# Editing a nanobody against a STAS domain protein

The starting design was a 119-residue nanobody (VHH), modelled against a STAS domain-containing protein from Candidatus Falkowbacteria. All structures and outcomes here were computed, and none has been tested experimentally.

Target sequence: MIKLSRKEIDMHSIPMEERGDIVILRLDGPLDPAHANALQHYLAILLTAGWKKVIIDMNEVSAILSYGCGTLTHLIKEAKQNGMQMKFFGFQPEPKAVLERNNIDKILPCYATEEEAIASFSS

Starting nanobody: QVQLQESGGGLVQAGGSLRLSCAASGSTFIFNVMGWYRQAPGKLRELVAAIFSDGFALYADSVKGRFTISRDNAKNTVYLQMNSLKAEDTAVYYCNALLRRGGKWQAYWGQGTQVTVSS

Here is the predicted structure of the unmutated complex.
């Protein structure tokens, strides 16, 4: 496992935090094509560095369109293909309703809080 | 057979500059990600900078503002311009390239080049 060092937030970047053997990515704003592309970039870096436990913080994500649902589904599939566990927490009410309407909530490992998502790797 | 070859390392005084290069051979693919990692004695290898084929780049906080990563996709080459070097930048610097095929990621590593910053 390669140390990634903490990244300072800049426009077009996603905050990344290391917590033991877990990495947390903190999204901000709507899940649009630019965010989808950035998530793919971070997935590649995390895989290169040998990280196998990733949590996506959705607390600041204000909207998910049908495109965003496809993005989340593809990210989980690709992570699994490469030996990575990807989990999510903190969906706002409207994004959560979008996942439920599209039956995506059943295939996404979603948790209410960061602590619950972290604890889920120990079960 | 993909091979990565680093060049440009060496000894430099604090405050000085170096430019690292890494050329990939044995492949006609444009790598999805190319980057630089470093390892100092007794420390873990750490990410320094990475750049994607679309130009997206990210940096470790410790080098942001001093180092610039760039790439030439036609030459399958990645560069690291290192300015305002400090003693704590002393390390072996490793080139990395990452190729995505069918949802799988394959990583390639160079042998490393020593950078030594004297005070």

Residues are numbered sequentially along each chain, without an antibody numbering scheme. The nanobody's CDR2 lay along a target helix, with F52 against target H41, A44 and I45, D54 hydrogen-bonded to H41, and F56 and L58 alongside. In CDR3, R100 formed a salt bridge with target E78, while W105 lay against target A44, L47 and E78. Framework residues met the target's N-terminus and T48.

Each step edited the best design so far, called the template, and was compared with it.

## 1. N32Y

N32Y greatly improved predicted binding and gave the new template. In CDR1, the asparagine had made no lasting contact, whereas the tyrosine rested against target H41 and A44. The larger ring probably covered helix surface that asparagine could not reach. Binder F56 also gained contact with target M11, and W105 with target L43 and N82.

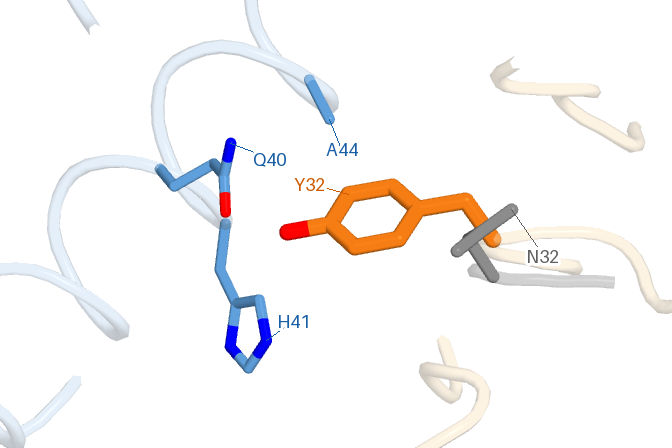
N32Y beside target Q40, H41 and A44, with the old side chain gray, the new one orange and target residues blue. In every panel, a dashed line is a polar contact in that particular model; the text follows the consensus of the predictions, so the two can differ.

## 2. F56Y, W105Y, Q106T

With F56Y, W105Y and Q106T, predicted binding improved, and all three were carried forward. In CDR3, Y105 kept most of the tryptophan's contacts, including hydrogen bonds to target E78 and N82, and added one to Q40. Tyrosine can suit such a site by pairing a flat ring with a polar tip. Y56 stayed on target H41 and traded M11 for H12, while position 106 remained out of contact. The backbone of binder G102 gained a bond to target Q81, though D54 lost one to N37. No single edit could be credited.

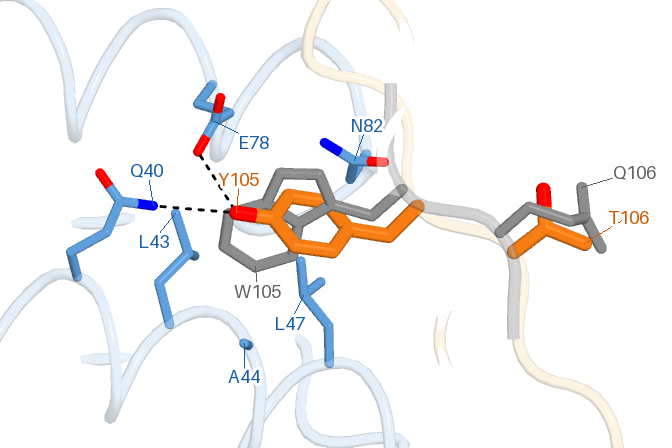
W105Y and Q106T with target Q40, A44, L47, E78 and N82.

## 3. Y32R, Y59F, R100Y, G102A

Predicted binding fell sharply with Y32R, Y59F, R100Y and G102A. R32 lost the ring's contact with target A44. Y100 hydrogen-bonded to target E78 but gave up the salt bridge and a bond to H74. A102 lost the backbone bond to target Q81, and position 59 stayed peripheral. Any of these losses may have contributed.

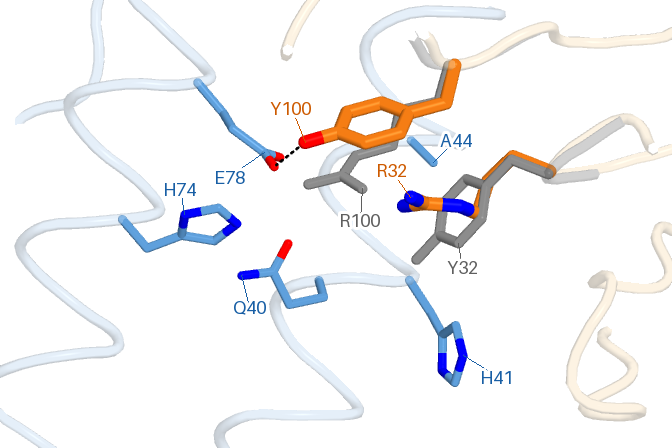
R100Y and Y32R near target H41, A44, H74 and E78.

## 4. Y32N, Y56F, K104S, Y105W

Y32N, Y56F, K104S and Y105W together greatly reduced predicted binding. All but K104S restored starting residues. N32 no longer reached target A44, F56 lost H12, and W105 lacked the bond to Q40. S104, like the lysine, only grazed target Q81 and N82. Undoing earlier gains probably explained much of the drop.

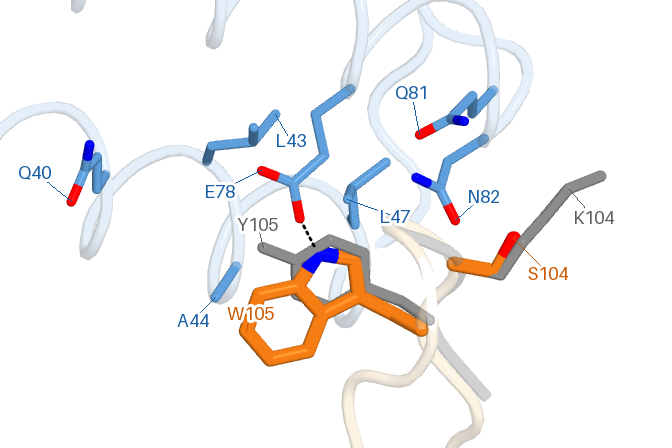
Y105W and K104S with target Q40, E78, Q81 and N82.

## 5. F52H

F52H alone caused a large reduction in predicted binding. The phenylalanine had covered target H41 and I45. Histidine stayed against H41 and hydrogen-bonded to it, but lost I45. This suggested that a polar bond could not replace hydrophobic coverage at this CDR2 position.

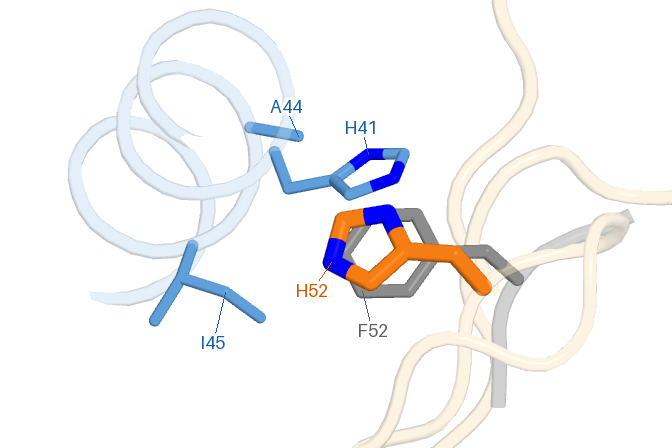
F52H beside target H41, A44 and I45.

## 6. Y32S, V33L, R100K, G103L

Predicted binding was essentially unchanged by Y32S, V33L, R100K and G103L, so the template stayed. S32 lost target A44, but neighbouring L33 now lay against A44 and I45. K100 preserved the salt bridge to target E78, and L103 added contact with K77, E78 and Q81. The leucines may have offset the missing ring and the lost bonds to target Q40, H74 and Q81.

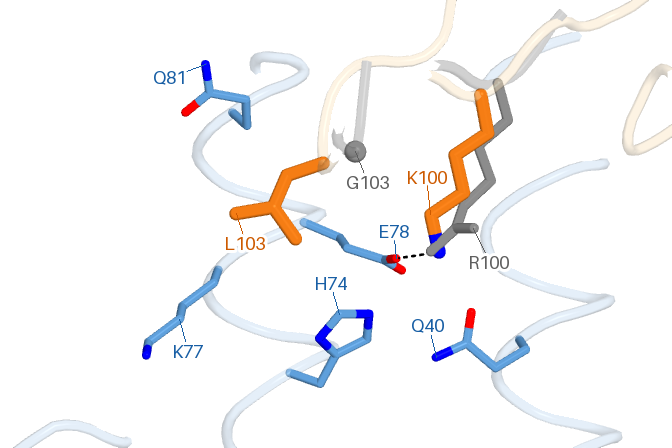
G103L and R100K near target H74, K77, E78 and Q81.

## 7. F52I, Y56Q, N96G, R100S

The combination of F52I, Y56Q, N96G and R100S strongly reduced predicted binding. The nanobody shifted, with I52 trading target I45 for M11, and Q56 leaving H41 for I9 and M11. S100 lost target E78 and H74, G96 made no contact, and the framework lost its hold on target I2 and K3. Removing both CDR2 rings and the salt bridge probably loosened both loops.

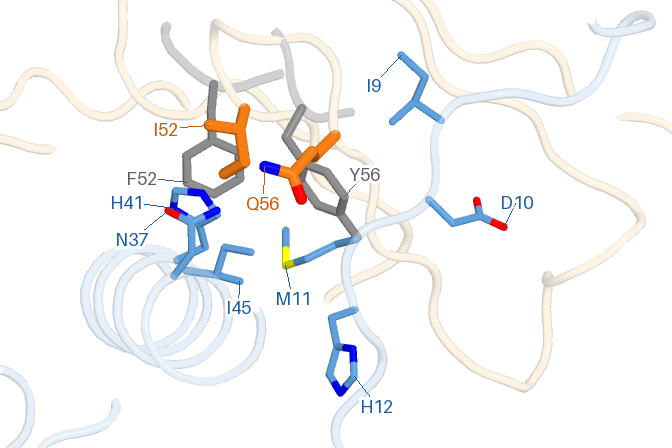
Y56Q and F52I with target I9, M11, H41 and I45.

## 8. Y32N, Y56H, R100N, G103K

After Y32N, Y56H, R100N and G103K, predicted binding was much reduced. The nanobody could not be placed reliably, so its new contacts were unknown. The edits replaced residues that had engaged target A44, H41, E78 and N82, and the cause could not be narrowed further.

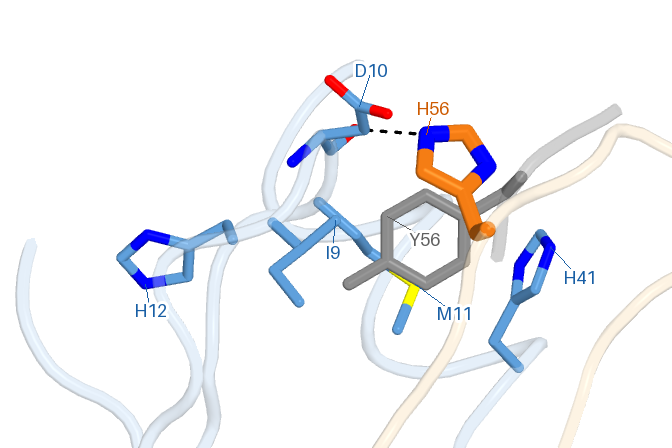
Y56H near target M11, H12 and H41.

## 9. Y56F

Y56F left predicted binding about level and was not kept. Phenylalanine retained target H12 and H41 and also reached I9 and M11. The hydroxyl therefore seemed dispensable, making this edit an unlikely sole cause of the drop in step 4.

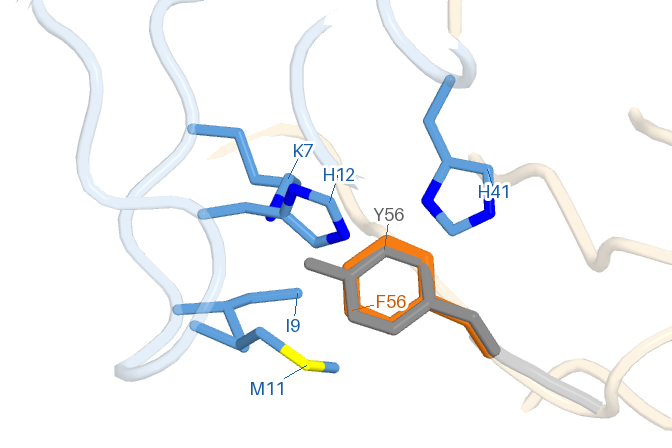
Y56F with target I9, M11, H12 and H41.

## 10. R100Y

R100Y made no appreciable difference to predicted binding, and arginine stayed. The tyrosine lay against target E78 and hydrogen-bonded to it, replacing the salt bridge and the bond to H74. A positive charge was apparently optional when another side chain engaged E78. The drop in step 3 thus probably involved the accompanying edits.

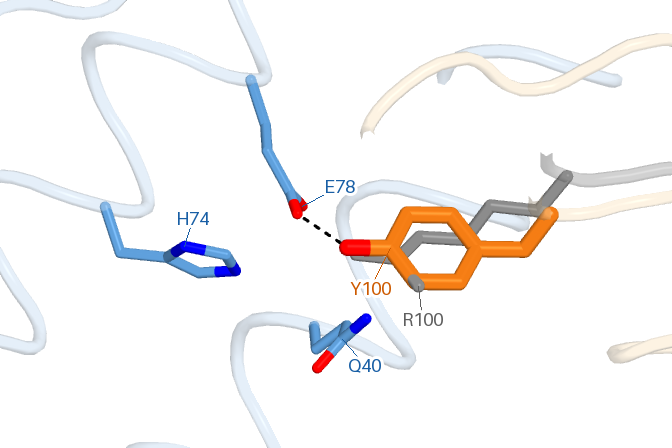
R100Y beside target Q40, H74 and E78.

## 11. Y32W, L58V, Y59V, R100K

With Y32W, L58V, Y59V and R100K, predicted binding held steady, as did the template. W32 met target H41 instead of A44. The shorter V58 kept target M11 but lost I45, and V59 gave up only a glancing contact with E8. K100 again paired with target E78. Keeping the general chemistry at 32, 58 and 100 may have made these swaps tolerable.

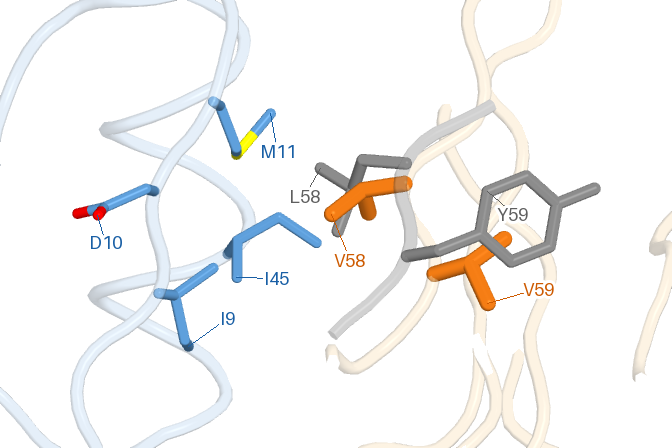
L58V and Y59V near target I9, M11 and I45.

## 12. D54N, L58A, Y105N

D54N, L58A and Y105N reduced predicted binding steeply, leaving no trustworthy model of the complex. In the template, D54 had bonded to target H41, L58 had covered M11 and I45, and Y105 had spanned A44, L47, E78 and N82. Losing two large side chains was a plausible cause, though the lost charge may also have mattered.

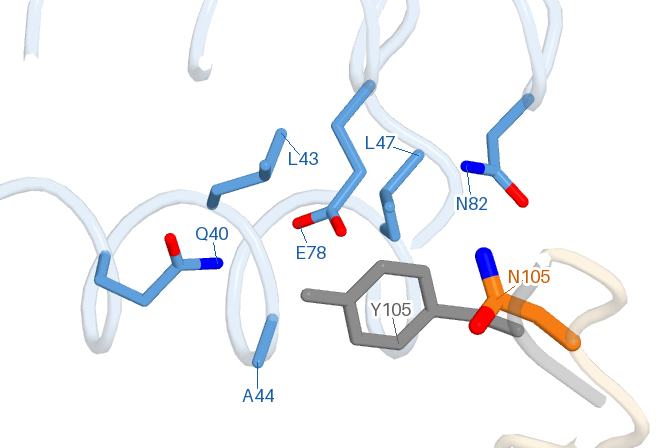
Y105N, laid onto the template's pose, with target A44, L47, E78 and N82.

## 13. F52N, Y56T, L58Q, R100N

Predicted binding dropped heavily with F52N, Y56T, L58Q and R100N, and the nanobody's position was uncertain. Polar side chains replaced the CDR2 cluster around target M11, H41 and I45, and the salt bridge to E78 was no longer possible. The result fitted a need for hydrophobic CDR2 residues without isolating any one.

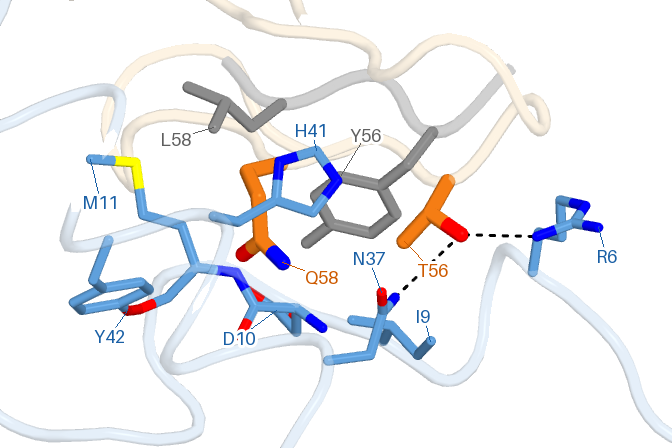
L58Q and Y56T near target M11, H41 and Y42.

## 14. Y32R, Y59F, R100I, Y105F

Y32R, Y59F, R100I and Y105F gave far lower predicted binding. F105 still fitted against target A44, L47, E78 and N82 but, lacking a hydroxyl, lost the bonds to Q40 and E78. I100 only brushed target E78, R32 lost A44, and F59 made no contact. Leaving E78 without a polar partner may have been costly, although Y32R and Y59F had also featured in the drop at step 3.

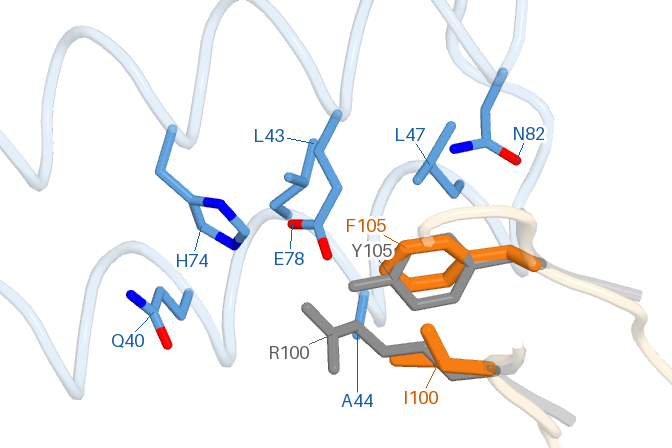
Y105F and R100I with target Q40, H74, E78 and N82.

## 15. Y59W, R100I, Y105R

A large reduction in predicted binding followed Y59W, R100I and Y105R, with no dependable placement of the nanobody. Position 59 had been marginal, whereas 100 and 105 had both held target E78. Arginine might pair with that glutamate, but would probably replace a ring poorly against target A44 and L47.

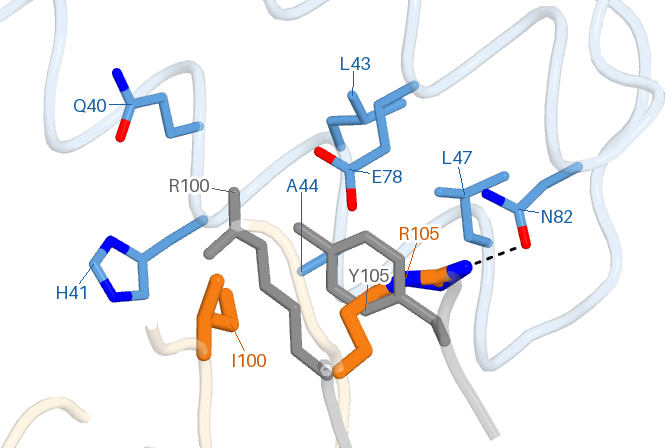
Y105R and R100I near target A44, L47 and E78.

## 16. A57L, N96T, L98A, K104I

A57L, N96T, L98A and K104I improved predicted binding, and this design became the template. I104 settled against target Q81, which the lysine had only grazed. The smaller A98 met target T48 instead of A44, while T96 stayed marginal and L57 made no contact. The nanobody shifted, bringing its L58 onto target Y42 and its A107 onto T48. Binder Y32 lost target A44, and Y37 lost I2 and T48. A smaller residue at 98 may have allowed the new fit, but no edit was tested separately.

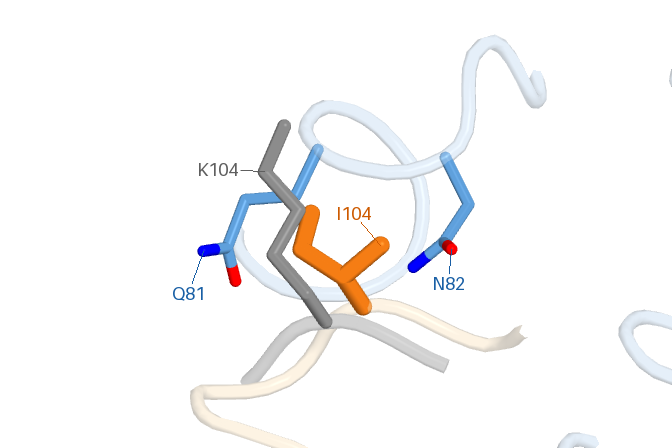
K104I beside target Q81 and N82.

## 17. F52S

F52S sharply reduced predicted binding. Serine hydrogen-bonded to target H41 but lost the phenylalanine's contacts with A44 and I45. The nanobody shifted again, losing its L58 and A107 contacts while Y32 moved onto target H41 and A44. As with histidine, a new polar bond apparently could not repay the lost hydrophobic packing.

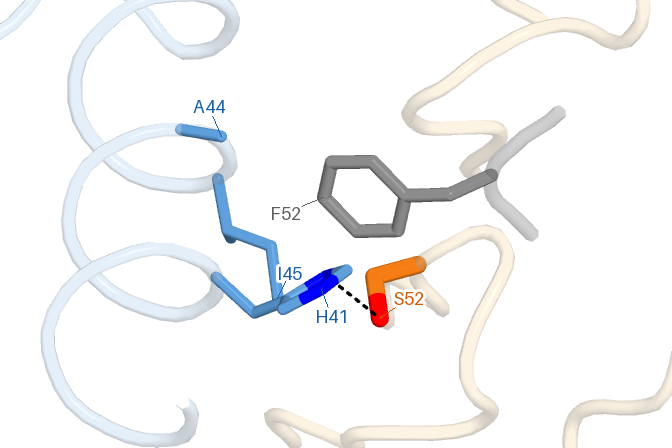
F52S with target H41, A44 and I45.

## 18. G103N

Predicted binding was effectively unchanged with G103N, and glycine was retained. Asparagine kept the backbone bond to target N82 and added contact with E78, while binder G102 lost its bond to Q81. The gain and loss may have cancelled.

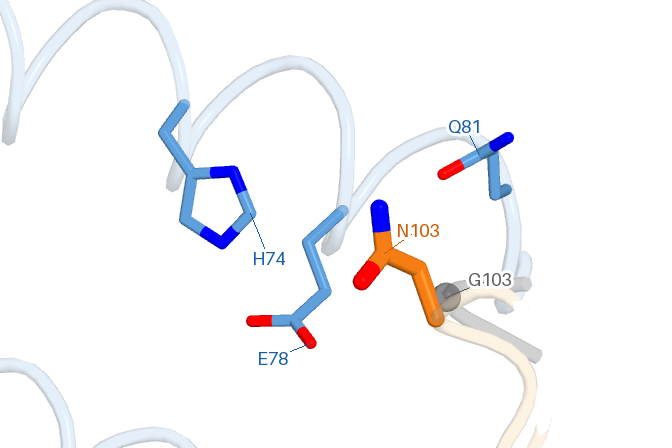
G103N near target H74, E78 and Q81.

## The final design

The best design came from step 16 and carried N32Y, F56Y, A57L, N96T, L98A, K104I, W105Y and Q106T. Its predicted binding was greatly improved over the start, with a confidently modelled interface.

Final nanobody: QVQLQESGGGLVQAGGSLRLSCAASGSTFIFYVMGWYRQAPGKLRELVAAIFSDGYLLYADSVKGRFTISRDNAKNTVYLQMNSLKAEDTAVYYCTAALRRGGIYTAYWGQGTQVTVSS

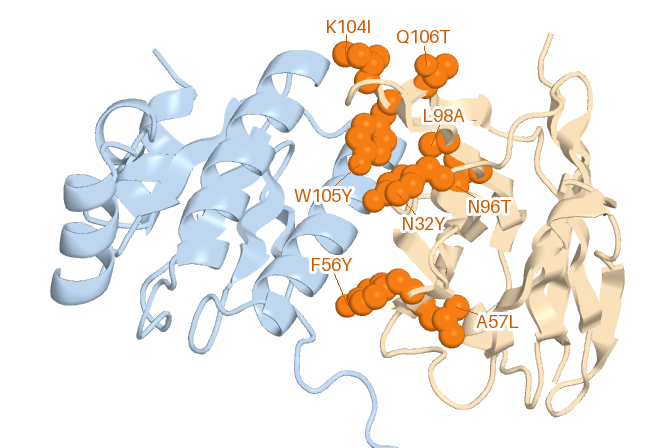
The final complex, with the target pale blue, the nanobody pale orange and side chains that differ from the start as orange spheres.

## What the target wants

The predictions favored hydrophobic coverage of the target helix carrying H41, A44 and I45. Binder F52 had the clearest support, since both single polar replacements were costly. Around it, the better designs had tyrosine or phenylalanine at 56, an aliphatic residue at 58, and D54 bonded to target H41. Tyrosine at 32 helped greatly at first, although it made no steady contact in the final model.

In CDR3, the predictions favored Y105, with its ring against target A44 and L47, and a polar partner for target E78 at 100, where arginine, lysine and tyrosine all served. Backbone bonds held target Q81 and N82, and position 103 tolerated larger residues. The best fit also had alanines at 98 and 107 against target T48, and I104 against Q81.

The clearest thing to avoid was a polar replacement for F52. Designs with arginine at 32, non-aromatic residues at 105 or no polar partner for target E78 also had much lower predicted binding, though those changes always came with other edits.